# Designing a nanobody against a Streptomyces I36 protein

The target is a Streptomyces protein of peptidase inhibitor family I36.

Target sequence: MAGKVHVFTGKDYNGASADLEVGTYNLGDGTGSVGNDSITSVKVEPGYQVTLYKDRDCQGNSQTFLYNVPLLPNGLNDTVSSVKVEPLPEPPADSEEVIFIQPPAIMG

Starting nanobody, numbered sequentially along the chain: EVQLVESGGGLVQAGGSLRLFCAASGFTFSSYVMAWLRQAPGKRREWVALIADTGEPRYADSVKDRFTISRDNAKNTVSLQMNSLKPEDTAIYFCARLDNGAWDLWGQGTQVTVSS

Co-folded model of the target and the binder:
């Protein structure tokens, strides 16, 4: 299956679908039969994440998923106007960059 | 305090198995995506496996079918069962938390060494 994220108009990966590569998309603009406010489920390929936005141009309330979602949460289902597909962020190279979270047990 | 503590690393022969454990404290563990990362000598840190708050696992291609991630929300632990180990699996393994698409917490790591 082409694409890194697959969006569907029905629950459980049913209905019309679109396969999205890395990038940003306004639904209804080149996303085939998957239109604005229609996404109900998504599949996310390993190593990628999808952010679903309520407004066009990746604006408004949003939620990010790294896994398949057979039914979007009620506050997001059928409200999505734009989508951003990205690889997972690069993990930090050095664990010392998280030193700001100091364990109190060191002191006593 | 918010922390992740890894354990279970060690020396193992190629073809062998090892189970890593991660104890989480100081946060609502059941609400987060948890993961194992690894860093081999001279290499960038890479993700190995992740497990959603719902329990759905994901694996990097290099470990798929050999490693199994699992979580126990009652004990605030995540574990990694590593089977059919290869020398290229030699690395420091880190337990990590992913919050809204960003790595925001990880432990000190546990060393896994696979001898040929």
């Amino acid at each position: 299956m082409a694409g890194k994220v697959h969006v569907f108009t029905g629950k459980d990966y049913n209905g019309a679908s679109a396969d999205l590569e890395v990038g940003t998309y306004n639904l209804g603009d080149g996303t085939g039969s998957v239109g604005n406010d229609s996404i109900t489920s998504v599949k996310v390929e390993p190593g990628y994440q999808v952010t679903l936005y309520k407004d066009r141009d990746c604006q408004g309330n949003s939620q990010t998923f790294l896994y398949n979602v057979p039914l979007l949460p009620n506050g997001l289902n059928d409200t999505v106007s734009s989508v951003k597909v990205e690889p997972l962020p690069e993990p930090p190279a050095d664990s010392e960059e998280v030193i700001f979270i100091q364990p109190p047990a060191i002191m006593g | 305090e918010v922390q992740l503590v890894e354990s279970g690393g060690g020396l193992v022969q190629a073809g062998g198995s090892l189970r890593l454990f991660c104890a989480a404290s100081g946060f609502t563990f059941s609400s987060y995506v948890m993961a194992w990362l690894r860093q081999a000598p001279g290499k960038r840190r890479e993700w190995v496996a992740l497990i959603a708050d719902t329990g759905e696992p994901r694996y990097a291609d290099s470990v798929k079918d050999r490693f199994t991630i699992s979580r126990d929300n009652a004990k605030n632990t995540v574990s990694l069962q590593m089977n059919s180990l290869k020398p290229e699996d030699t690395a420091i393994y880190f337990c990590a938390r992913l919050d809204n698409g960003a790595w925001d917490l990880w432990g000190q790591g546990t060393q896994v060494t696979v001898s040929s």

All structures and binding effects here are predicted by computer, not measured in a laboratory.

## CDR2 and the target's loops

D53I replaces a binder aspartate that only grazes the target's Y67. How does this mutant stack up against the starting design, our reference, on predicted binding? Roughly level, so the reference stays. The binder's V33 now packs on Y67, but isoleucine itself still only grazes the ring.

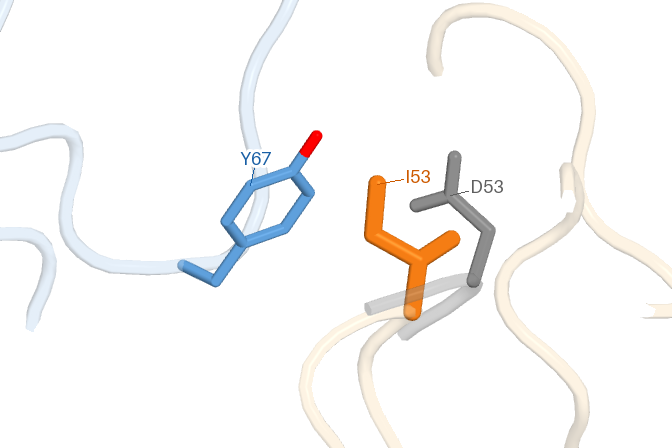
D53I near Y67, with the old side chain gray, the new one orange and target residues blue. Here and below, any dashes link polar atoms that lie close in one sampled model; the discussion ignores those that don't recur across predictions.

Y59H and L98F change a binder tyrosine that brushes the target's P46 and a CDR3 leucine resting on the target's L66. Would you keep this mutant or drop it? Predicted binding hardly moves, so the reference stands. The pose shifts and F98 adds contacts with the target's T64 and P89, while the binder's W103 trades the target's P91 for L88. More contacts need not mean a better design.

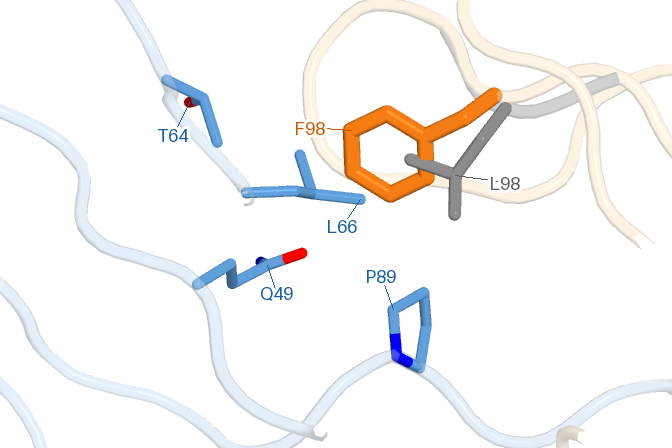
L98F with the target's Q49, T64, L66 and P89.

R58N and W103K alter two well-connected binder residues. R58 hydrogen-bonds to the target's N68 and V44 backbone and packs on P46 and Y67. W103 lies against the target's P89, P91 and P92 and hydrogen-bonds to the P89 backbone. Does the mutant show enhanced predicted affinity? No, diminished, and it has no reliable pose. Asparagine lacks arginine's reach and lysine lacks tryptophan's flat ring, so either could be responsible.

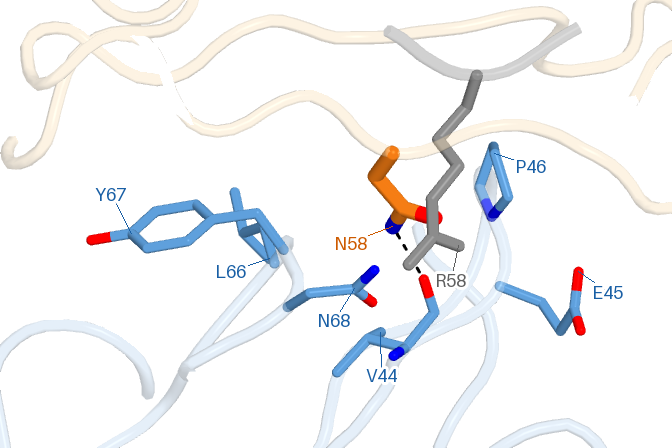
R58N with the target's V44, P46, Y67 and N68.

L50F enlarges a binder leucine that lightly touches the target's L66 and L88, while R58E reverses the charge of that same arginine. What is the expected affinity change? A decrease, with no dependable model of the complex. Crowding at 50 and lost hydrogen bonds at 58 are both plausible causes.

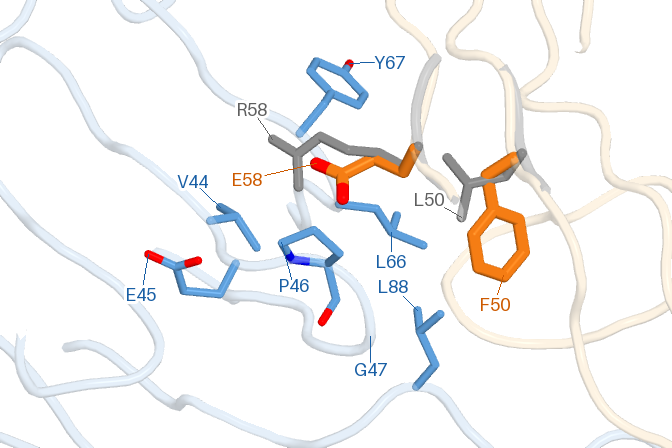
R58E and L50F laid onto the earlier pose, near the target's V44, P46, L66, Y67 and L88.

R58Y changes only the arginine that spans the target's V44 and N68. Where does this mutant stand on predicted binding? Behind the reference, without a convincing pose. Tyrosine probably cannot reproduce arginine's several hydrogen bonds, and nothing else is added to compensate.

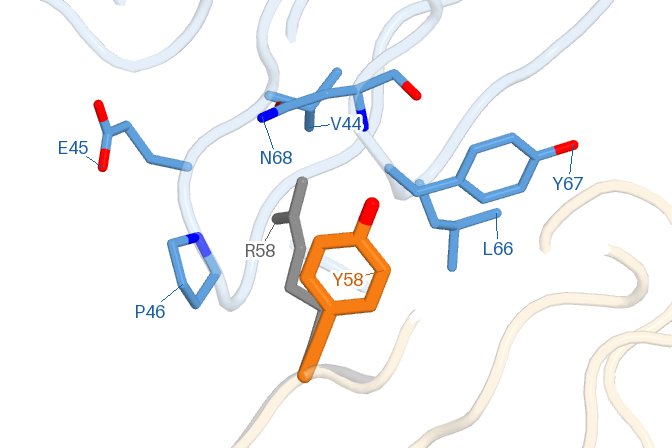
R58Y laid onto the earlier pose, near the target's V44, P46, Y67 and N68.

D53P and Y59R replace the binder's light contacts with the target's Y67 and P46, respectively. Keep or drop? Keep: predicted binding improves, and this becomes the reference. In a shifted pose, the binder's P53 and V33 both pack on Y67, while R59 makes no lasting contact. Proline may hold the loop in a shape that suits the aromatic ring.

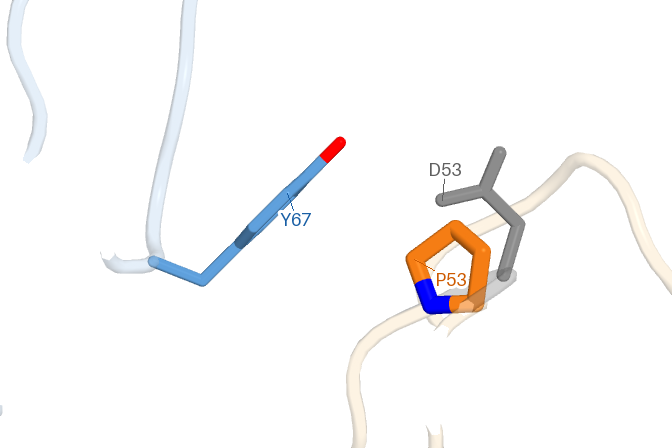
D53P beside the target's Y67.

R59Y restores tyrosine at a binder position that now has no steady partner. Is affinity predicted to rise? No, it is comparable, and the reference keeps R59. Tyrosine finds no steady partner either, which suggests that P53 accounts for the preceding gain.

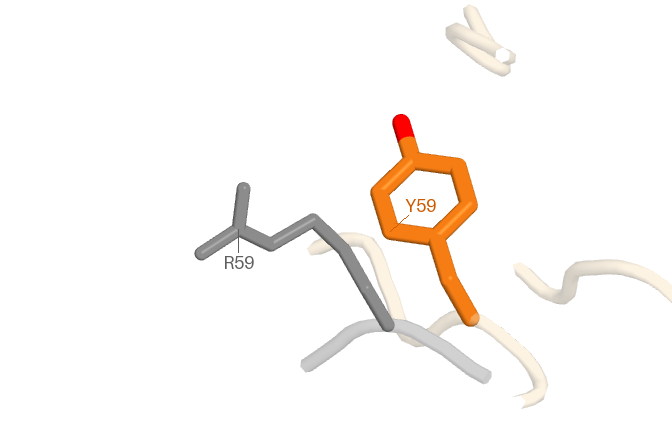
R59Y, with no target residue close enough to be drawn.

R58Q replaces the binder arginine, which in this reference also hydrogen-bonds to the backbone of the target's L66. What should happen to affinity? It is predicted to fall, and the pose becomes uncertain. Glutamine is polar but shorter and uncharged, and apparently cannot sustain the network unaided.

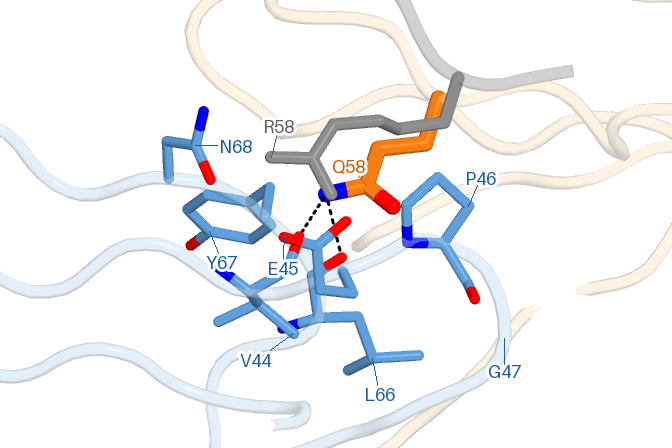
R58Q with the target's V44, P46, L66, Y67 and N68.

## Around the target's L66

N100P and G101Y alter the binder's CDR3. N100 hydrogen-bonds to the backbone of the target's T64, and G101 skims the target's Q49, T64, L66 and P89. How does the mutant compare on predicted binding? It falls far behind, with no trustworthy pose. Proline removes a hydrogen-bonding side chain and restricts the backbone, while tyrosine adds a bulky ring. Either might upset the loop.

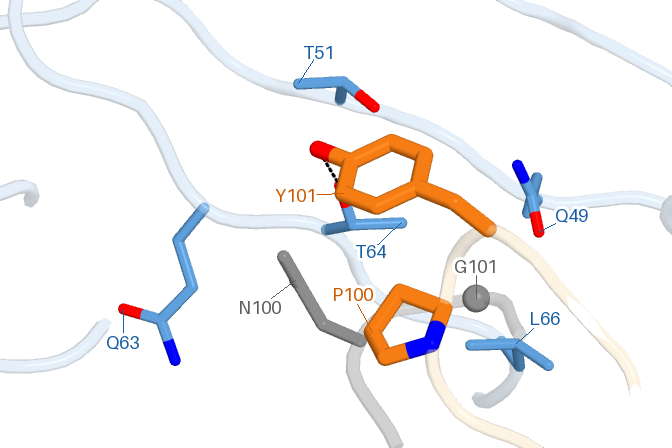
N100P and G101Y near the target's Q49, T51, T64 and L66.

L50W puts the largest side chain where the binder's leucine just reaches the target's L66 and L88. Would you keep it? Drop it: predicted binding suffers badly, and no clear pose emerges. A light contact need not mean spare room, and tryptophan is probably too big here.

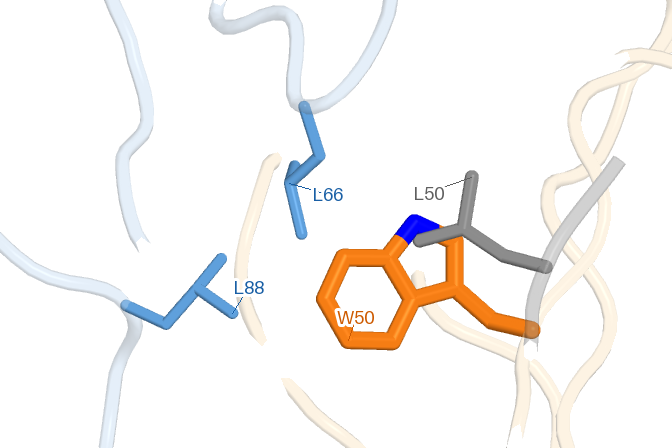
L50W with the target's L66 and L88.

L98Y replaces the binder leucine resting on the target's L66. Does this mutant show enhanced predicted affinity? Yes, and it becomes the reference. Y98 keeps L66, packs on the target's P89 and hydrogen-bonds to its Q49. As the pose shifts, the binder's L50 settles against L66, and W103 exchanges the target's P91 and P92 for L88. Since the earlier phenylalanine mutant, which also carried Y59H, brought no gain, the hydroxyl is the likely advantage.

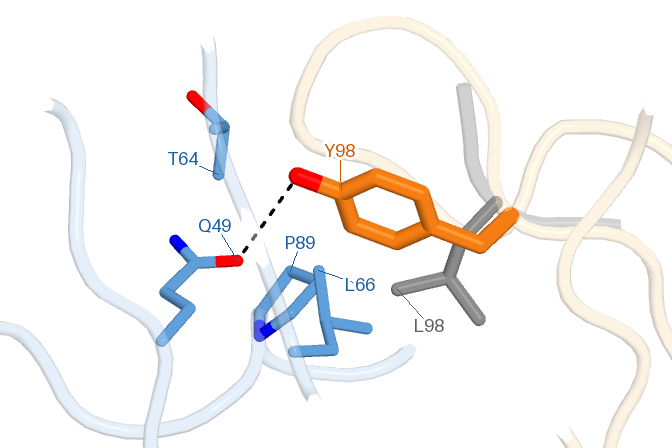
L98Y with the target's Q49, T64, L66 and P89.

L50F and P53F put phenylalanines where the binder packs on the target's L66 and L88, and on its Y67. What affinity change is expected? A large decrease. The pose moves, with F50 still against both leucines but F53 only grazing Y67. Losing proline's fit may matter, as may extra bulk at 50.

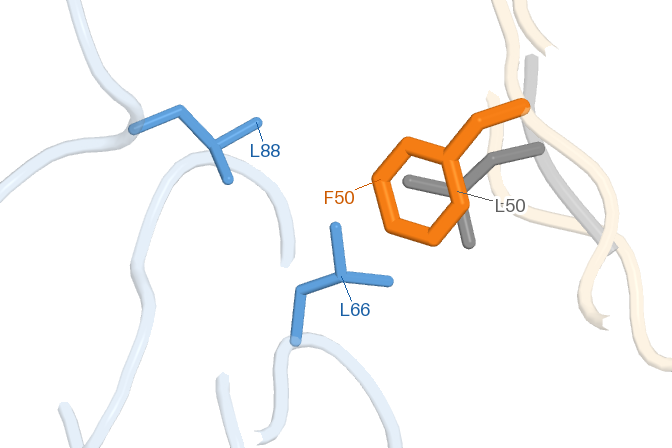
L50F with the target's L66 and L88.

R59Y and A102E change binder residues that brush the target's P46 and P89, respectively. How does this mutant stack up? About level in predicted binding, so neither replacement is carried forward. Both new side chains remain peripheral, which probably explains their tolerance.

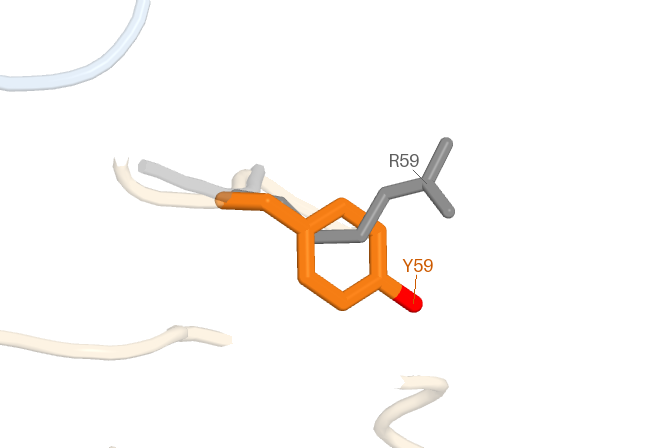
R59Y, with no target residue near enough to appear.

L50I and Y98R replace the binder leucine against the target's L66 and L88, and the tyrosine that contacts its Q49, L66 and P89. Keep or drop? Drop: predicted binding is far weaker, and the pose is unresolved. Arginine brings charge to a largely nonpolar patch and isoleucine branches closer to the backbone, but their effects cannot be separated.

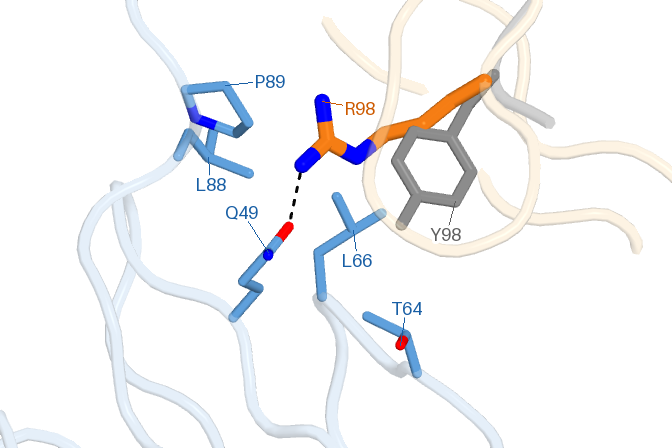
Y98R with the target's Q49, L66, L88 and P89.

## CDR3 and the target's strands

R58S shortens the binder arginine that contacts the target's V44, P46 and N68, while G101R replaces a glycine that skims the target's P89. Is predicted affinity enhanced? Yes, and this is the new reference. R101 forms a salt bridge with the target's E86, despite the like charge of K84 beside it. S58 only brushes the target's P46 and L66, and the binder's E56 takes over from P53 against the target's Y67. The salt bridge may offset the lost hydrogen bonds, or small serine may fit where larger substitutes did not. Neither replacement is tested alone.

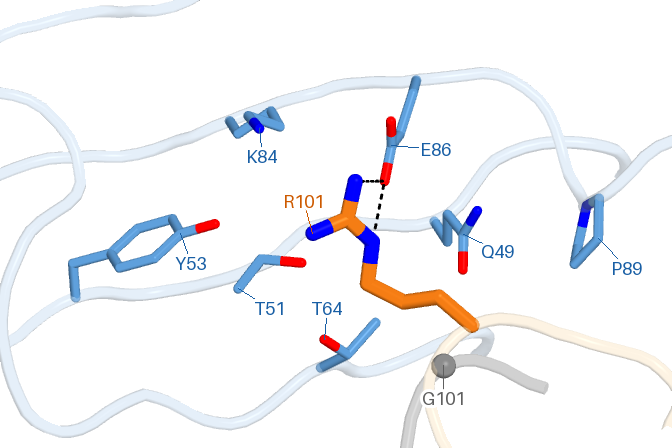
G101R with the target's Q49, T51, K84, E86 and P89.

R97L replaces a binder arginine with no steady target contact. What is the expected affinity change? A large decrease. Leucine makes no steady contact either, but the pose shifts. The binder's L50 and W103 leave the target's L88, though its R44 gains a salt bridge with the target's E90. Direct contacts do not explain the loss, but R97 may support the shape of CDR3.

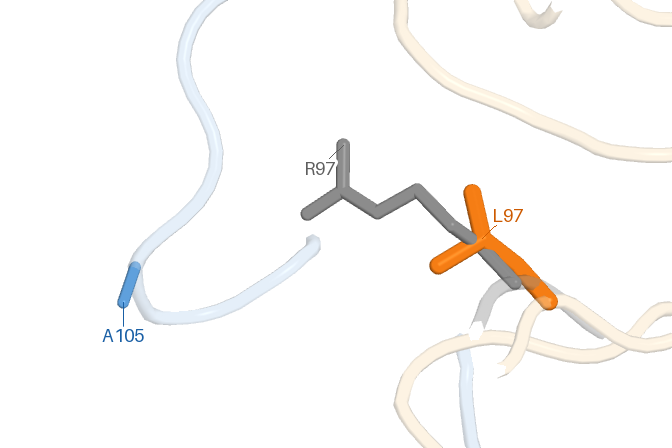
R97L with the target's A105.

Y98I and R101G replace the binder's partners for the target's Q49 and E86. How does the mutant fare on predicted binding? Far behind the reference. I98 retains only the target's L66, the salt bridge disappears, and the binder's L50 and W103 slip off the target's L88. Losing two polar anchors together is the likely cause.

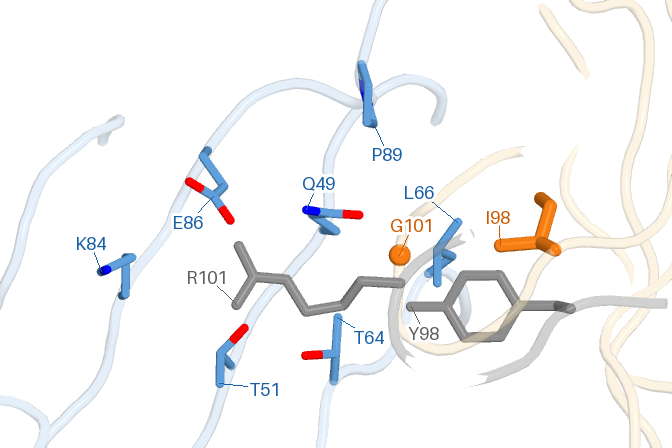
R101G and Y98I with the target's Q49, L66, K84, E86 and P89.

Y98N and L105I change the binder tyrosine touching the target's Q49, L66 and P89, and a leucine with no steady partner. Would you keep this mutant? Drop it, as predicted binding suffers greatly. N98 holds only L66, and I105 still has no partner. In the shifted pose, the binder's E56 gains a hydrogen bond to the target's N68, but R101 loses E86. Tyrosine may help position the whole loop, although L105I could contribute to the loss.

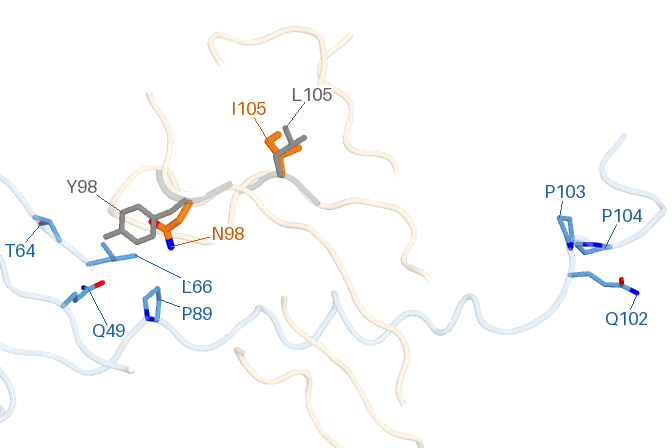
Y98N and L105I with the target's Q49, L66, P89 and P103.

## What this target wants

The best design carries D53P, R58S, Y59R, L98Y and G101R. It is predicted to bind far better than the start, with a confidently modelled interface.

Final sequence: EVQLVESGGGLVQAGGSLRLFCAASGFTFSSYVMAWLRQAPGKRREWVALIAPTGEPSRADSVKDRFTISRDNAKNTVSLQMNSLKPEDTAIYFCARYDNRAWDLWGQGTQVTVSS

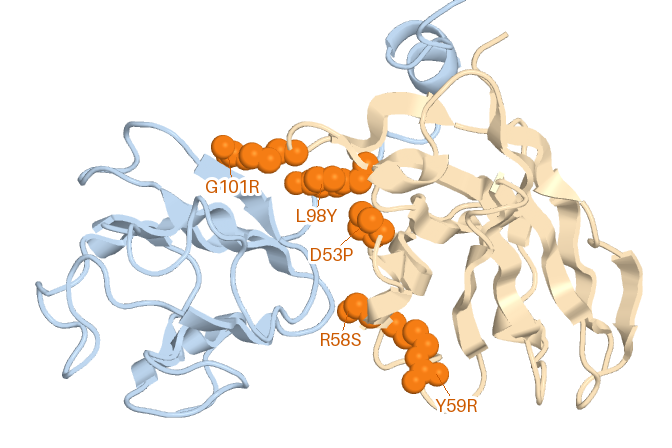
The final complex, with the target pale blue, the binder pale orange and the changed side chains as orange spheres.

The predictions favor nonpolar packing secured by a few polar anchors. Binder position 98 suits tyrosine, whose ring covers the target's L66 and P89 while its hydroxyl can reach Q49. Arginine at 101, tested together with serine at 58, pairs with the target's E86. Leucine at 50 fits against the target's L66 and L88.

The binder's W47 covers the target's P46, G47 and L88, while W103, W106 and R45 line the stretch from L88 to P91. The binder's V33, A52 and E56 surround the target's Y67, with proline favored nearby at 53. Positions 59 and 102 appear tolerant.

The predictions argue against bulky rings at 50, giving up Y98, and replacing R58 without a compensating contact. They also favor keeping R97, even though it has no steady contact with the target.